A surface made mostly of β-strands poses a mixed chemical problem: aromatic and aliphatic side chains that favor burial lie beside charged groups and backbone edges that need water or a polar partner. Here that surface belongs to a DUF2187 domain-containing protein from Paenibacillus, possibly just one domain of it, and the binder is a nanobody. Every structure and binding effect described here is predicted by computation, not measured.

Target: MYIFKGDVVRTRSGETGEITATWGVARAHAELRQDSDGRAVPIFQTEIVEVIRRGEPAKSKGRRHKA

Starting nanobody: QVQLVESGGGLVQAGGSLRLSCAASGNISSIYYVGWYRQTPGSQRELVATIFIDRGIGAGNTNYVDSVKGRFTISGDNAKNTVYLQMSSLKPEDTAVYYCNLFNISEEYEKIPSYWGQGTQVTVSS

Structure prediction before any mutation:
Amino acid sequence: MYIFKGDVVRTRSGETGEITATWGVARAHAELRQDSDGRAVPIFQTEIVEVIRRGEPAKSKGRRHKA
Amino acid sequence: QVQLVESGGGLVQAGGSLRLSCAASGNISSIYYVGWYRQTPGSQRELVATIFIDRGIGAGNTNYVDSVKGRFTISGDNAKNTVYLQMSSLKPEDTAVYYCNLFNISEEYEKIPSYWGQGTQVTVSS
């Protein structure tokens, strides 16, 4: 399961929110903005059990990668 | 087992600058994540800025809420386990108690532990 910035997810604990950042493969982490309180918290990506909604595609100029 | 001490708050006139510090001591992981939050009486703490720090690489990604973009800068000093919030172009609406929240990121933990500091008051007069 791939996680991208902008995705809205649910965690194992039932928390939901938007992924606002992701970090490297070996230390697969993400920043979750929690719907419950608006806090930004780090999570392991393995804590994510569902992608509720995908965010918008990346807007960076020069991006060439496609699925 | 991690203690955080915020400092650098005070009284400043609108348009002024302050630099807040969040000094961490104790058992701090090689990778940690810090958020600055602020709170006014009768409201919940609101996010201001975040930083991800990896001691092997240095300070990593930063994020800001829109209301402080271009005015506040979050940074870190890996050697000192200290995170800073440089606040510029301060407005009366920035008046609040500012708190730092540190997460010790380690795969050893099933749940990433976090710690709060005591807070430091920032008062911006008009």

Numbering runs sequentially along each chain, not by an antibody scheme. All edits are in the nanobody, mainly a matter of its binding loops, CDR1 to CDR3, and target residues are always identified as such. Each trial is compared with the parent, the best design so far. The first parent has no reliably predicted position on the target.

Problem. Trial 1 puts histidine in place of Tyr33 (CDR1), valine in place of Thr50 (CDR2) and glycine in place of Ile105 (CDR3). None has known contacts yet. What happens?

Solution. Predicted affinity falls, and the parent stays. The variant also lacks a dependable pose, so no contacts can explain the result.

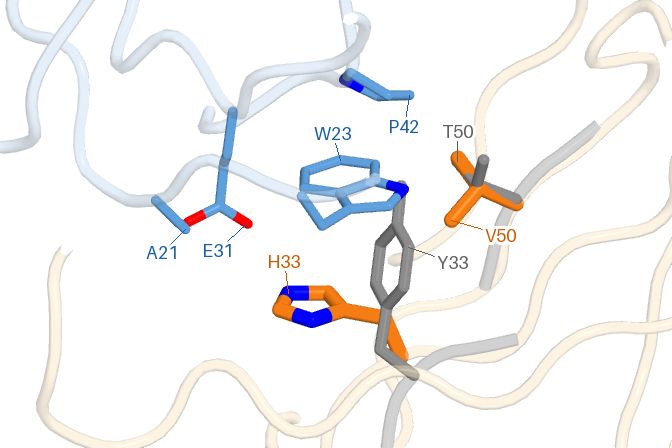
Histidine in place of Tyr33 and valine in place of Thr50 near target Trp23 and Glu31, with the parent overlaid on the variant's pose, old side chains gray, new ones orange and target residues blue. Throughout, dashed lines are the polar contacts of just the one model drawn; only those that persist from model to model count as bonds in the text.

Problem. Trial 2 tries valine in place of Tyr33 and leucine in place of Phe103 (CDR3). How does trading two rings for aliphatic groups fare?

Solution. The pair is computed to be unfavorable and is dropped. Placement remains uncertain, leaving the cause open.

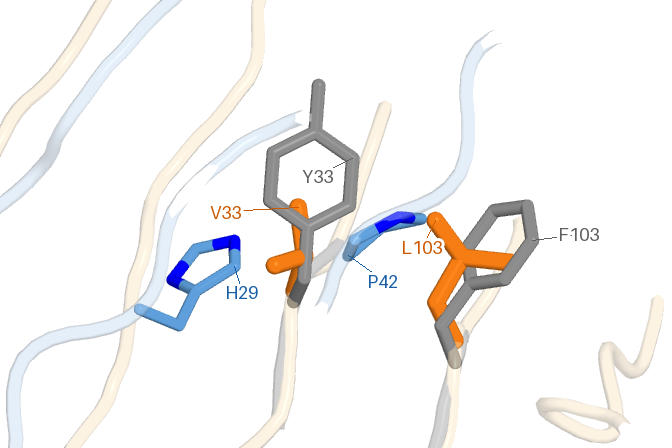
Valine in place of Tyr33 and leucine in place of Phe103 near target His29 and Pro42, with the parent overlaid on the variant's pose.

Problem. What if trial 3 combines valine in place of Tyr33 with leucine in place of Ile112 (CDR3)?

Solution. Predicted affinity falls again, still without a trustworthy pose, and the parent is kept. All three trials remove Tyr33, which hints that it matters, though none changes it alone.

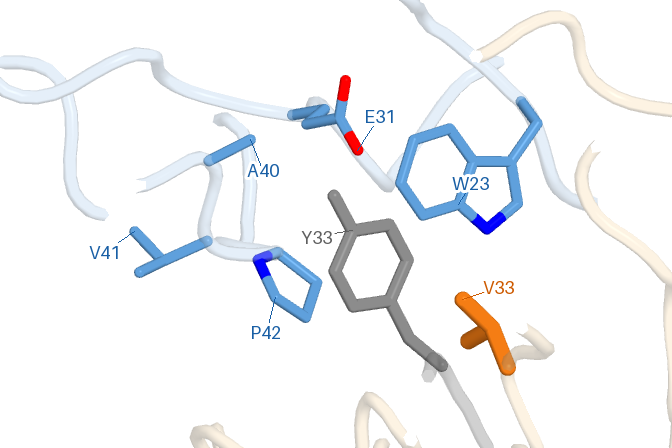
Valine in place of Tyr33, with target Trp23, Glu31 and Pro42.

Problem. Trial 4 edits CDR3, with histidine in place of Phe103, glutamate in place of Tyr109 and glutamine in place of Glu110. The old residues have no established contacts. What follows?

Solution. Predicted affinity rises sharply, a credible pose appears, and this becomes the parent. His103 lies against target Val41 and Pro42, Gln110 rests on target Phe44, and Glu109 makes no lasting contact. Histidine may suit a partly exposed spot, and neutral glutamine may sit beside an aromatic ring more easily than glutamate, but the three edits share the credit.

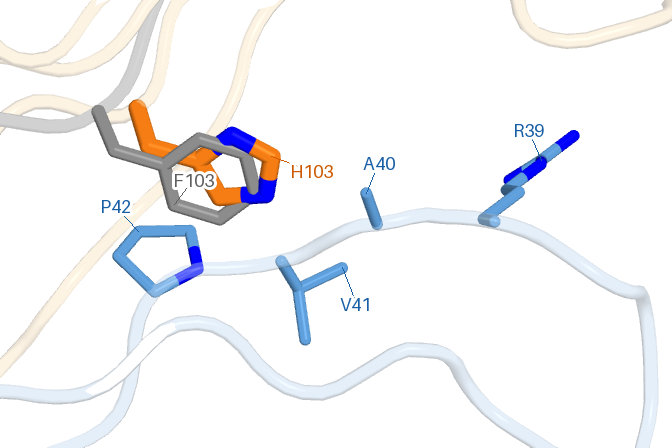
Histidine in place of Phe103, with target Arg39, Ala40, Val41 and Pro42.

Problem. Trial 5 has serine in place of Gly56 (CDR2) and leucine in place of Pro113 (CDR3). Neither old residue consistently touches the target. What is the effect?

Solution. The edits are computed to be favorable, and both are carried forward. The new residues make no steady contact either, so the interface does not explain the gain. Glycine and proline strongly influence backbone shape, and the loops may have adjusted.

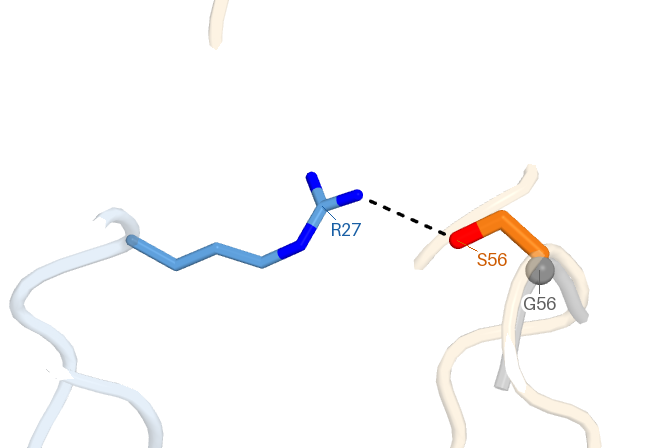
Serine in place of Gly56, with target Arg27.

Problem. Trial 6 puts arginine in place of Tyr33 and methionine in place of Phe52 (CDR2). Tyr33 nestles against target Trp23, Glu31, Ala40, Val41 and Pro42 and hydrogen-bonds to that glutamate. Phe52 meets target Trp23 and His29. How do flexible chains compare?

Solution. Predicted affinity falls steeply, and the parent stands. The pose is no longer reliable. Arginine could pair with glutamate, but probably neither new chain reproduces the flat surface of a ring.

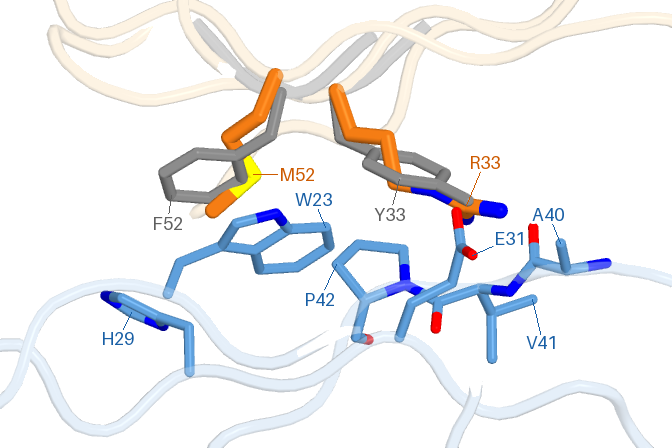
Arginine in place of Tyr33 and methionine in place of Phe52, overlaid on the parent's pose with target Trp23, His29 and Glu31.

Problem. Trial 7 uses aspartate in place of Thr50, tryptophan in place of Phe52 and asparagine in place of Ile105. Thr50 hydrogen-bonds to target Glu31, Phe52 leans on target Trp23 and His29, and Ile105 covers target Pro42 and Phe44. What results?

Solution. The set is computed to be strongly unfavorable and is discarded. No clear pose survives. Aspartate may repel target Glu31, tryptophan may be too large, and asparagine offers little nonpolar surface.

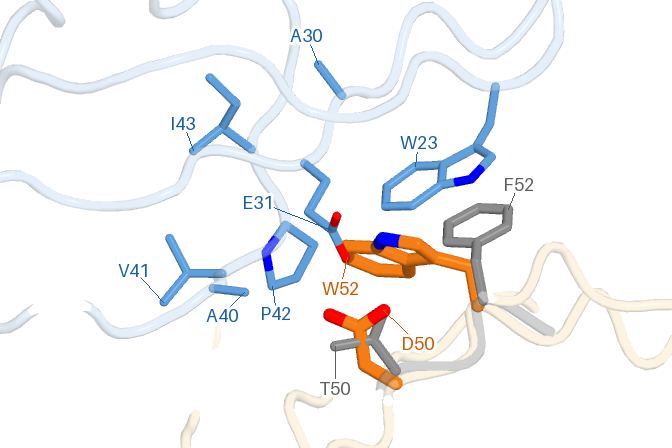
Aspartate in place of Thr50 and tryptophan in place of Phe52, overlaid on the parent's pose with target Trp23 and Glu31.

Problem. Trial 8 pairs isoleucine in place of Tyr33, a central contact, with glutamate in place of Asp54 (CDR2), which has no regular partner. Which way does the prediction move?

Solution. Predicted affinity falls a long way, so the parent remains. Placement becomes uncertain. The edit at 54 is conservative, making the loss of tyrosine's ring and hydroxyl the likelier cause.

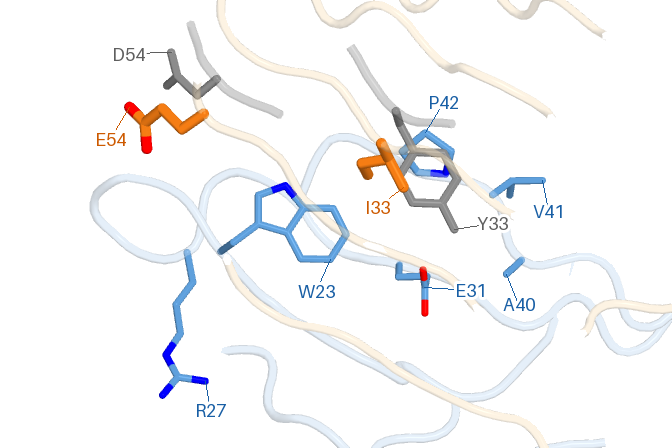
Isoleucine in place of Tyr33 and glutamate in place of Asp54, with target Trp23, Arg27 and Glu31.

Problem. Trial 9 brings leucine in place of Phe52, phenylalanine in place of Lys111 and glycine in place of Ser114. Phe52 contacts target Trp23 and His29, while in CDR3 Lys111 grazes target Phe44 and Ser114 brushes target Arg39. How does this fare?

Solution. It is computed to be highly unfavorable and is set aside. The pose is again in doubt. Methionine, tryptophan and leucine at 52 have all accompanied large losses, suggesting a close fit for phenylalanine, although other edits could be responsible.

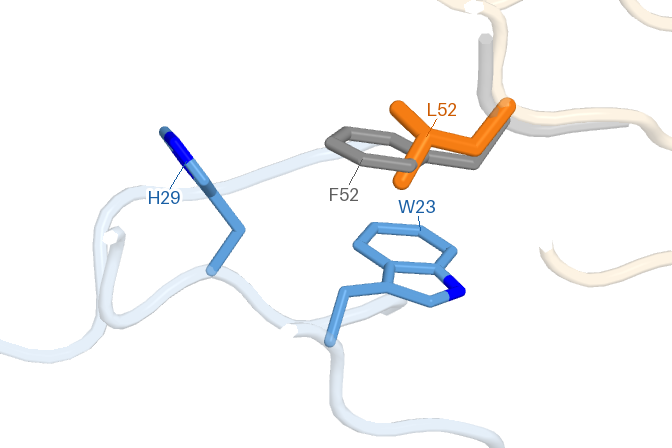
Leucine in place of Phe52, overlaid on the parent's pose with target Trp23 and His29.

Problem. Trial 10 places tyrosine in place of Ser106 and glycine in place of Gln110, both in CDR3. Ser106 only skims target Phe44, whereas Gln110 rests against it. What does this redistribution of bulk do?

Solution. Predicted affinity falls, and neither edit is kept. Both new residues merely graze target Phe44. Glycine seems to surrender useful packing that the tyrosine does not restore.

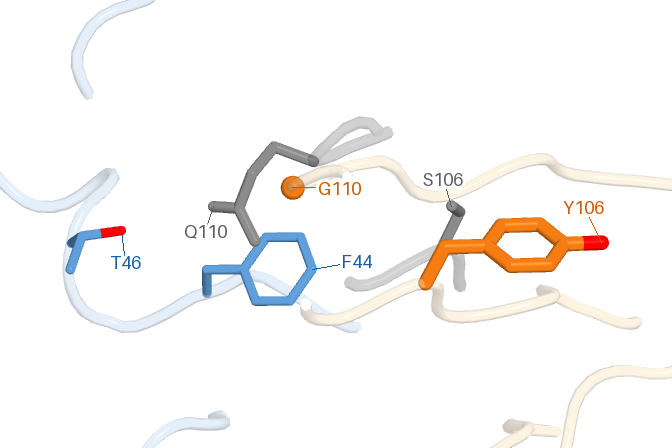
Tyrosine in place of Ser106 and glycine in place of Gln110, with target Phe44 and Thr46.

Problem. In CDR3, trial 11 tests tyrosine in place of Asn101 and threonine in place of Glu107. Asn101 lightly touches target Arg39, and Glu107 lies against target His29 and hydrogen-bonds to it. What is the outcome?

Solution. The pair is computed to be very unfavorable, leaving the parent in place. There is no dependable pose. Tyrosine may crowd the base of the loop, or threonine may be too short to reach the histidine.

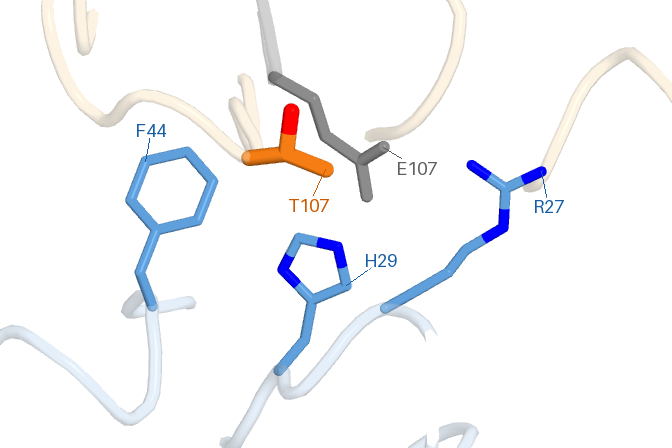
Threonine in place of Glu107, overlaid on the parent's pose with target Arg27, His29 and Phe44.

Problem. Trial 12 has isoleucine in place of Glu107, valine in place of Gln110 and valine in place of Ile112. Glu107 bonds to target His29, Gln110 meets target Phe44, and Ile112 spans target Pro42, Ile43 and Phe44. How do branched nonpolar chains perform?

Solution. Predicted affinity falls, and the edits are dropped. Ile107 loses the hydrogen bond and just brushes target His29 and Phe44. Both valines contact target Phe44, but Val112 no longer reaches target Pro42 or Ile43. Reach and fit appear to matter more than nonpolar character alone.

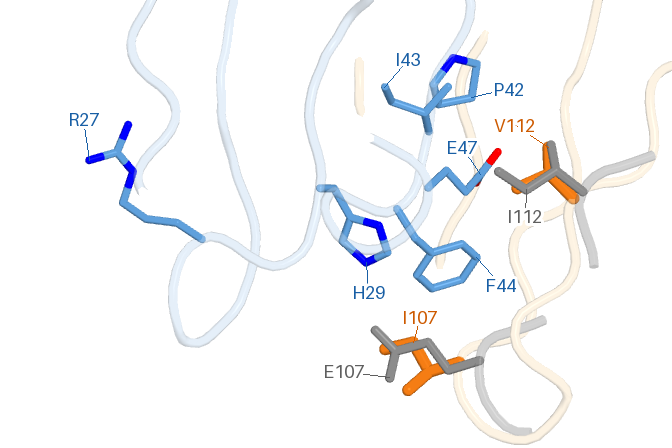
Isoleucine in place of Glu107 and valine in place of Ile112, with target His29, Pro42, Ile43 and Phe44.

Problem. Trial 13 introduces aspartate in place of Ser106, which grazes target Phe44, and tryptophan in place of Ile112, which covers target Pro42, Ile43 and Phe44. What happens?

Solution. Predicted affinity rises, making this the new parent. Trp112 keeps those partners and adds target His29, while Asp106 has no steady contact. Glu107 loses its packing and hydrogen bond with target His29, and Ile105 leaves target Pro42. The broad indole ring plausibly more than repays these losses, though aspartate may contribute.

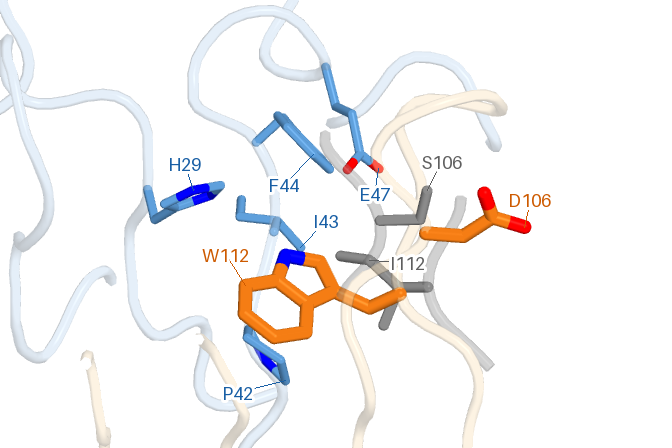
Aspartate in place of Ser106 and tryptophan in place of Ile112, with target His29, Pro42, Ile43 and Phe44.

Problem. Trial 14 puts threonine in place of Val34 (CDR1), which has no persistent target contact, and isoleucine in place of Trp112, which spans target His29, Pro42, Ile43 and Phe44. How does it compare?

Solution. The change is computed to be unfavorable, so the parent stays. Thr34 makes no steady contact, and Ile112 misses target His29. Glu107 and Ile105 regain their earlier contacts, while His103 loses target Val41. Since Asp106 is still present, this supports tryptophan as the source of the previous gain, although Thr34 clouds the comparison.

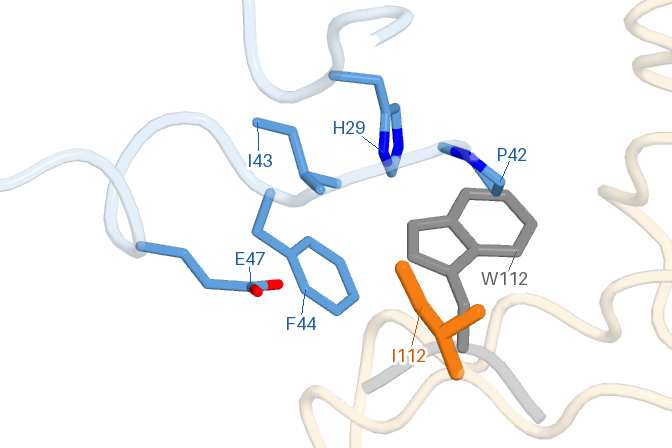
Isoleucine in place of Trp112, with target His29, Pro42, Ile43 and Phe44.

Problem. Trial 15 tries leucine in place of Tyr33 and isoleucine in place of Thr50. Both old residues hydrogen-bond to target Glu31, and Tyr33 also packs widely around it. What comes of a nonpolar pair?

Solution. Predicted affinity falls markedly, and the pair is discarded. Leu33 touches only target Trp23 and Pro42, while Ile50 presses on target Glu31 and Ala40. Phe52 loses target His29, framework Asn61 loses target Trp23, and framework Asn63 loses its hydrogen bond to the backbone of target Thr20. Covering a carboxylate while removing two of its donors is probably costly.

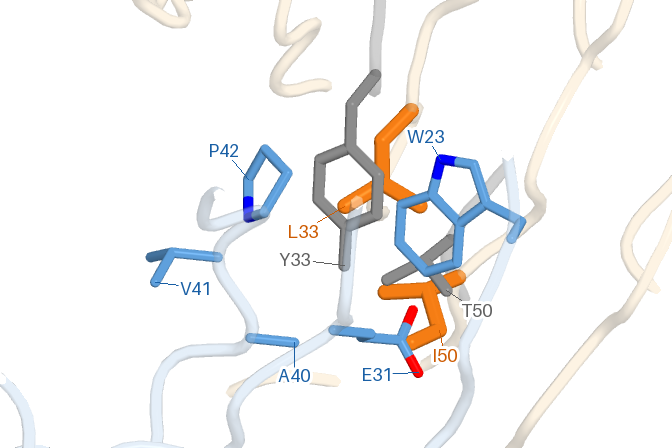
Leucine in place of Tyr33 and isoleucine in place of Thr50, with target Trp23, Glu31, Ala40 and Pro42.

Problem. Trial 16 combines phenylalanine in place of Tyr33, valine in place of Gln110 and tryptophan in place of Lys111. Tyr33 bonds to target Glu31, Gln110 lies on target Phe44, and Lys111 skims that ring. What is predicted?

Solution. The combination is computed to be strongly unfavorable and is not kept. The pose becomes unreliable. Val110 kept its contact in trial 12, so suspicion falls more on the missing hydroxyl at 33 or the bulk at 111.

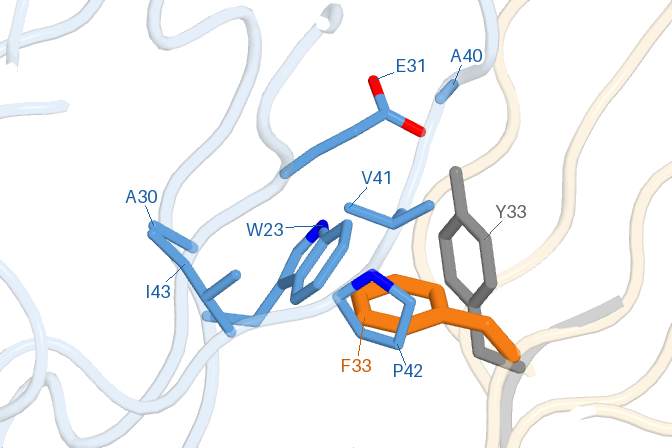
Phenylalanine in place of Tyr33, overlaid on the parent's pose with target Trp23, Glu31 and Pro42.

Problem. Trial 17 uses arginine in place of Tyr33, a partner of target Trp23, Glu31 and Ala40 to Pro42, and asparagine in place of Lys111, which grazes target Phe44. How does a positive charge at 33 fare here?

Solution. Predicted affinity falls heavily, and the parent holds. Arg33 forms a salt bridge with target Glu31, hydrogen-bonds to the backbone of target Ala40 and touches target Pro42, but gives up target Trp23 and Val41. Phe52, Asn61 and Asn63 lose the same contacts as in trial 15, while Asn111 still grazes target Phe44. The salt bridge apparently cannot replace the ring's packing.

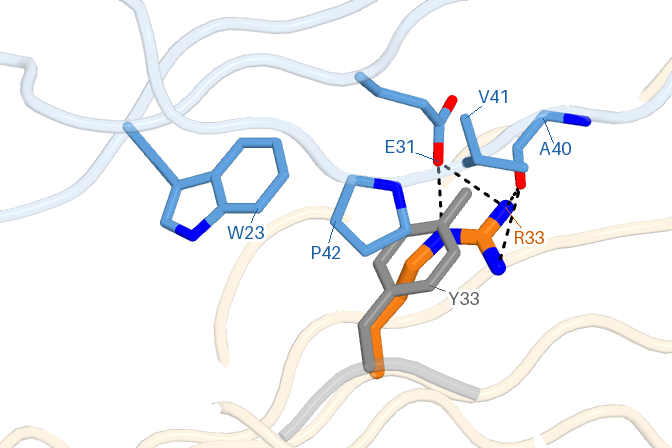
Arginine in place of Tyr33, with target Trp23, Glu31, Ala40 and Pro42.

Problem. Trial 18 sets phenylalanine in place of Ile105, which rests on target Phe44, and histidine in place of Lys111, which brushes it. What do two more rings do?

Solution. They are computed to be very unfavorable, and the parent is retained. Phe105 contacts target Phe44, and His111 has no steady partner. Gln110 loses target Phe44, and Trp112 loses target His29 and Ile43. The larger side chain at 105 may displace its neighbors.

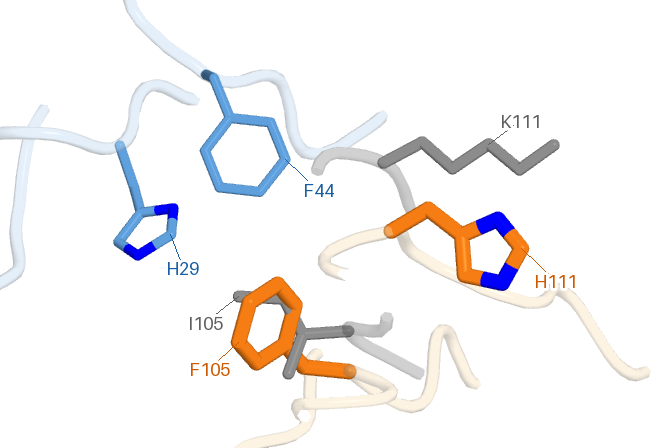
Phenylalanine in place of Ile105 and histidine in place of Lys111, with target His29 and Phe44.

The best design overall comes from trial 13. It carries Ser56, His103, Asp106, Glu109, Gln110, Trp112 and Leu113, has a confidently modelled interface, and is predicted to bind far better than the start.

Final nanobody: QVQLVESGGGLVQAGGSLRLSCAASGNISSIYYVGWYRQTPGSQRELVATIFIDRSIGAGNTNYVDSVKGRFTISGDNAKNTVYLQMSSLKPEDTAVYYCNLHNIDEEEQKWLSYWGQGTQVTVSS

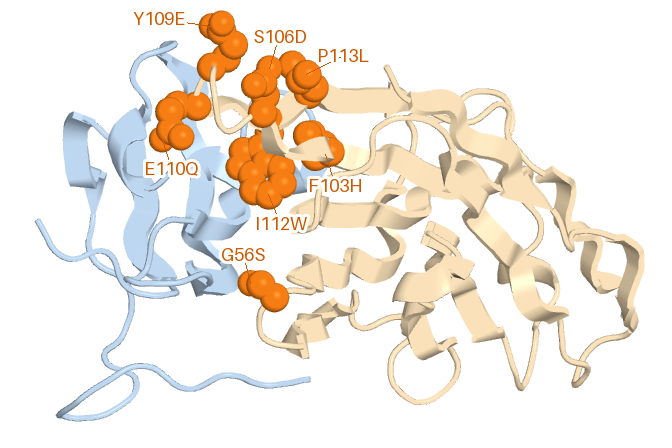
The whole final complex, with the target pale blue, the nanobody pale orange and side chains that differ from the start as orange spheres.

For this target, the predictions favor tyrosine at nanobody position 33, offering a ring to target Trp23 and Ala40 to Pro42 and a hydroxyl to target Glu31. That glutamate also takes hydrogen bonds from the nanobody's Thr50 and Asn63, while the nanobody's Phe52 supplies a moderately sized ring against target Trp23 and His29. In CDR3 they favor histidine at 103 over target Val41 and Pro42, isoleucine at 105 and glutamine at 110 against target Phe44, and a broad tryptophan at 112 reaching target His29 and Pro42 to Phe44.

The framework contributes too, though it is never edited. Its Tyr37 and Trp116 flank target Arg39, Leu47 meets target Arg33 and Ala40, and Asn61 touches target Trp23. Its Tyr37 and Asn63 also hydrogen-bond to the target backbone at Ala40 and Thr20, respectively.

The predictions disfavor replacing Tyr33 or Phe52, facing target Glu31 with an acidic or purely nonpolar side chain, shrinking positions 110 and 112, and adding rings at 105 or 111. Because every trial combines edits, these preferences are inferences from patterns, best supported at positions 33 and 112.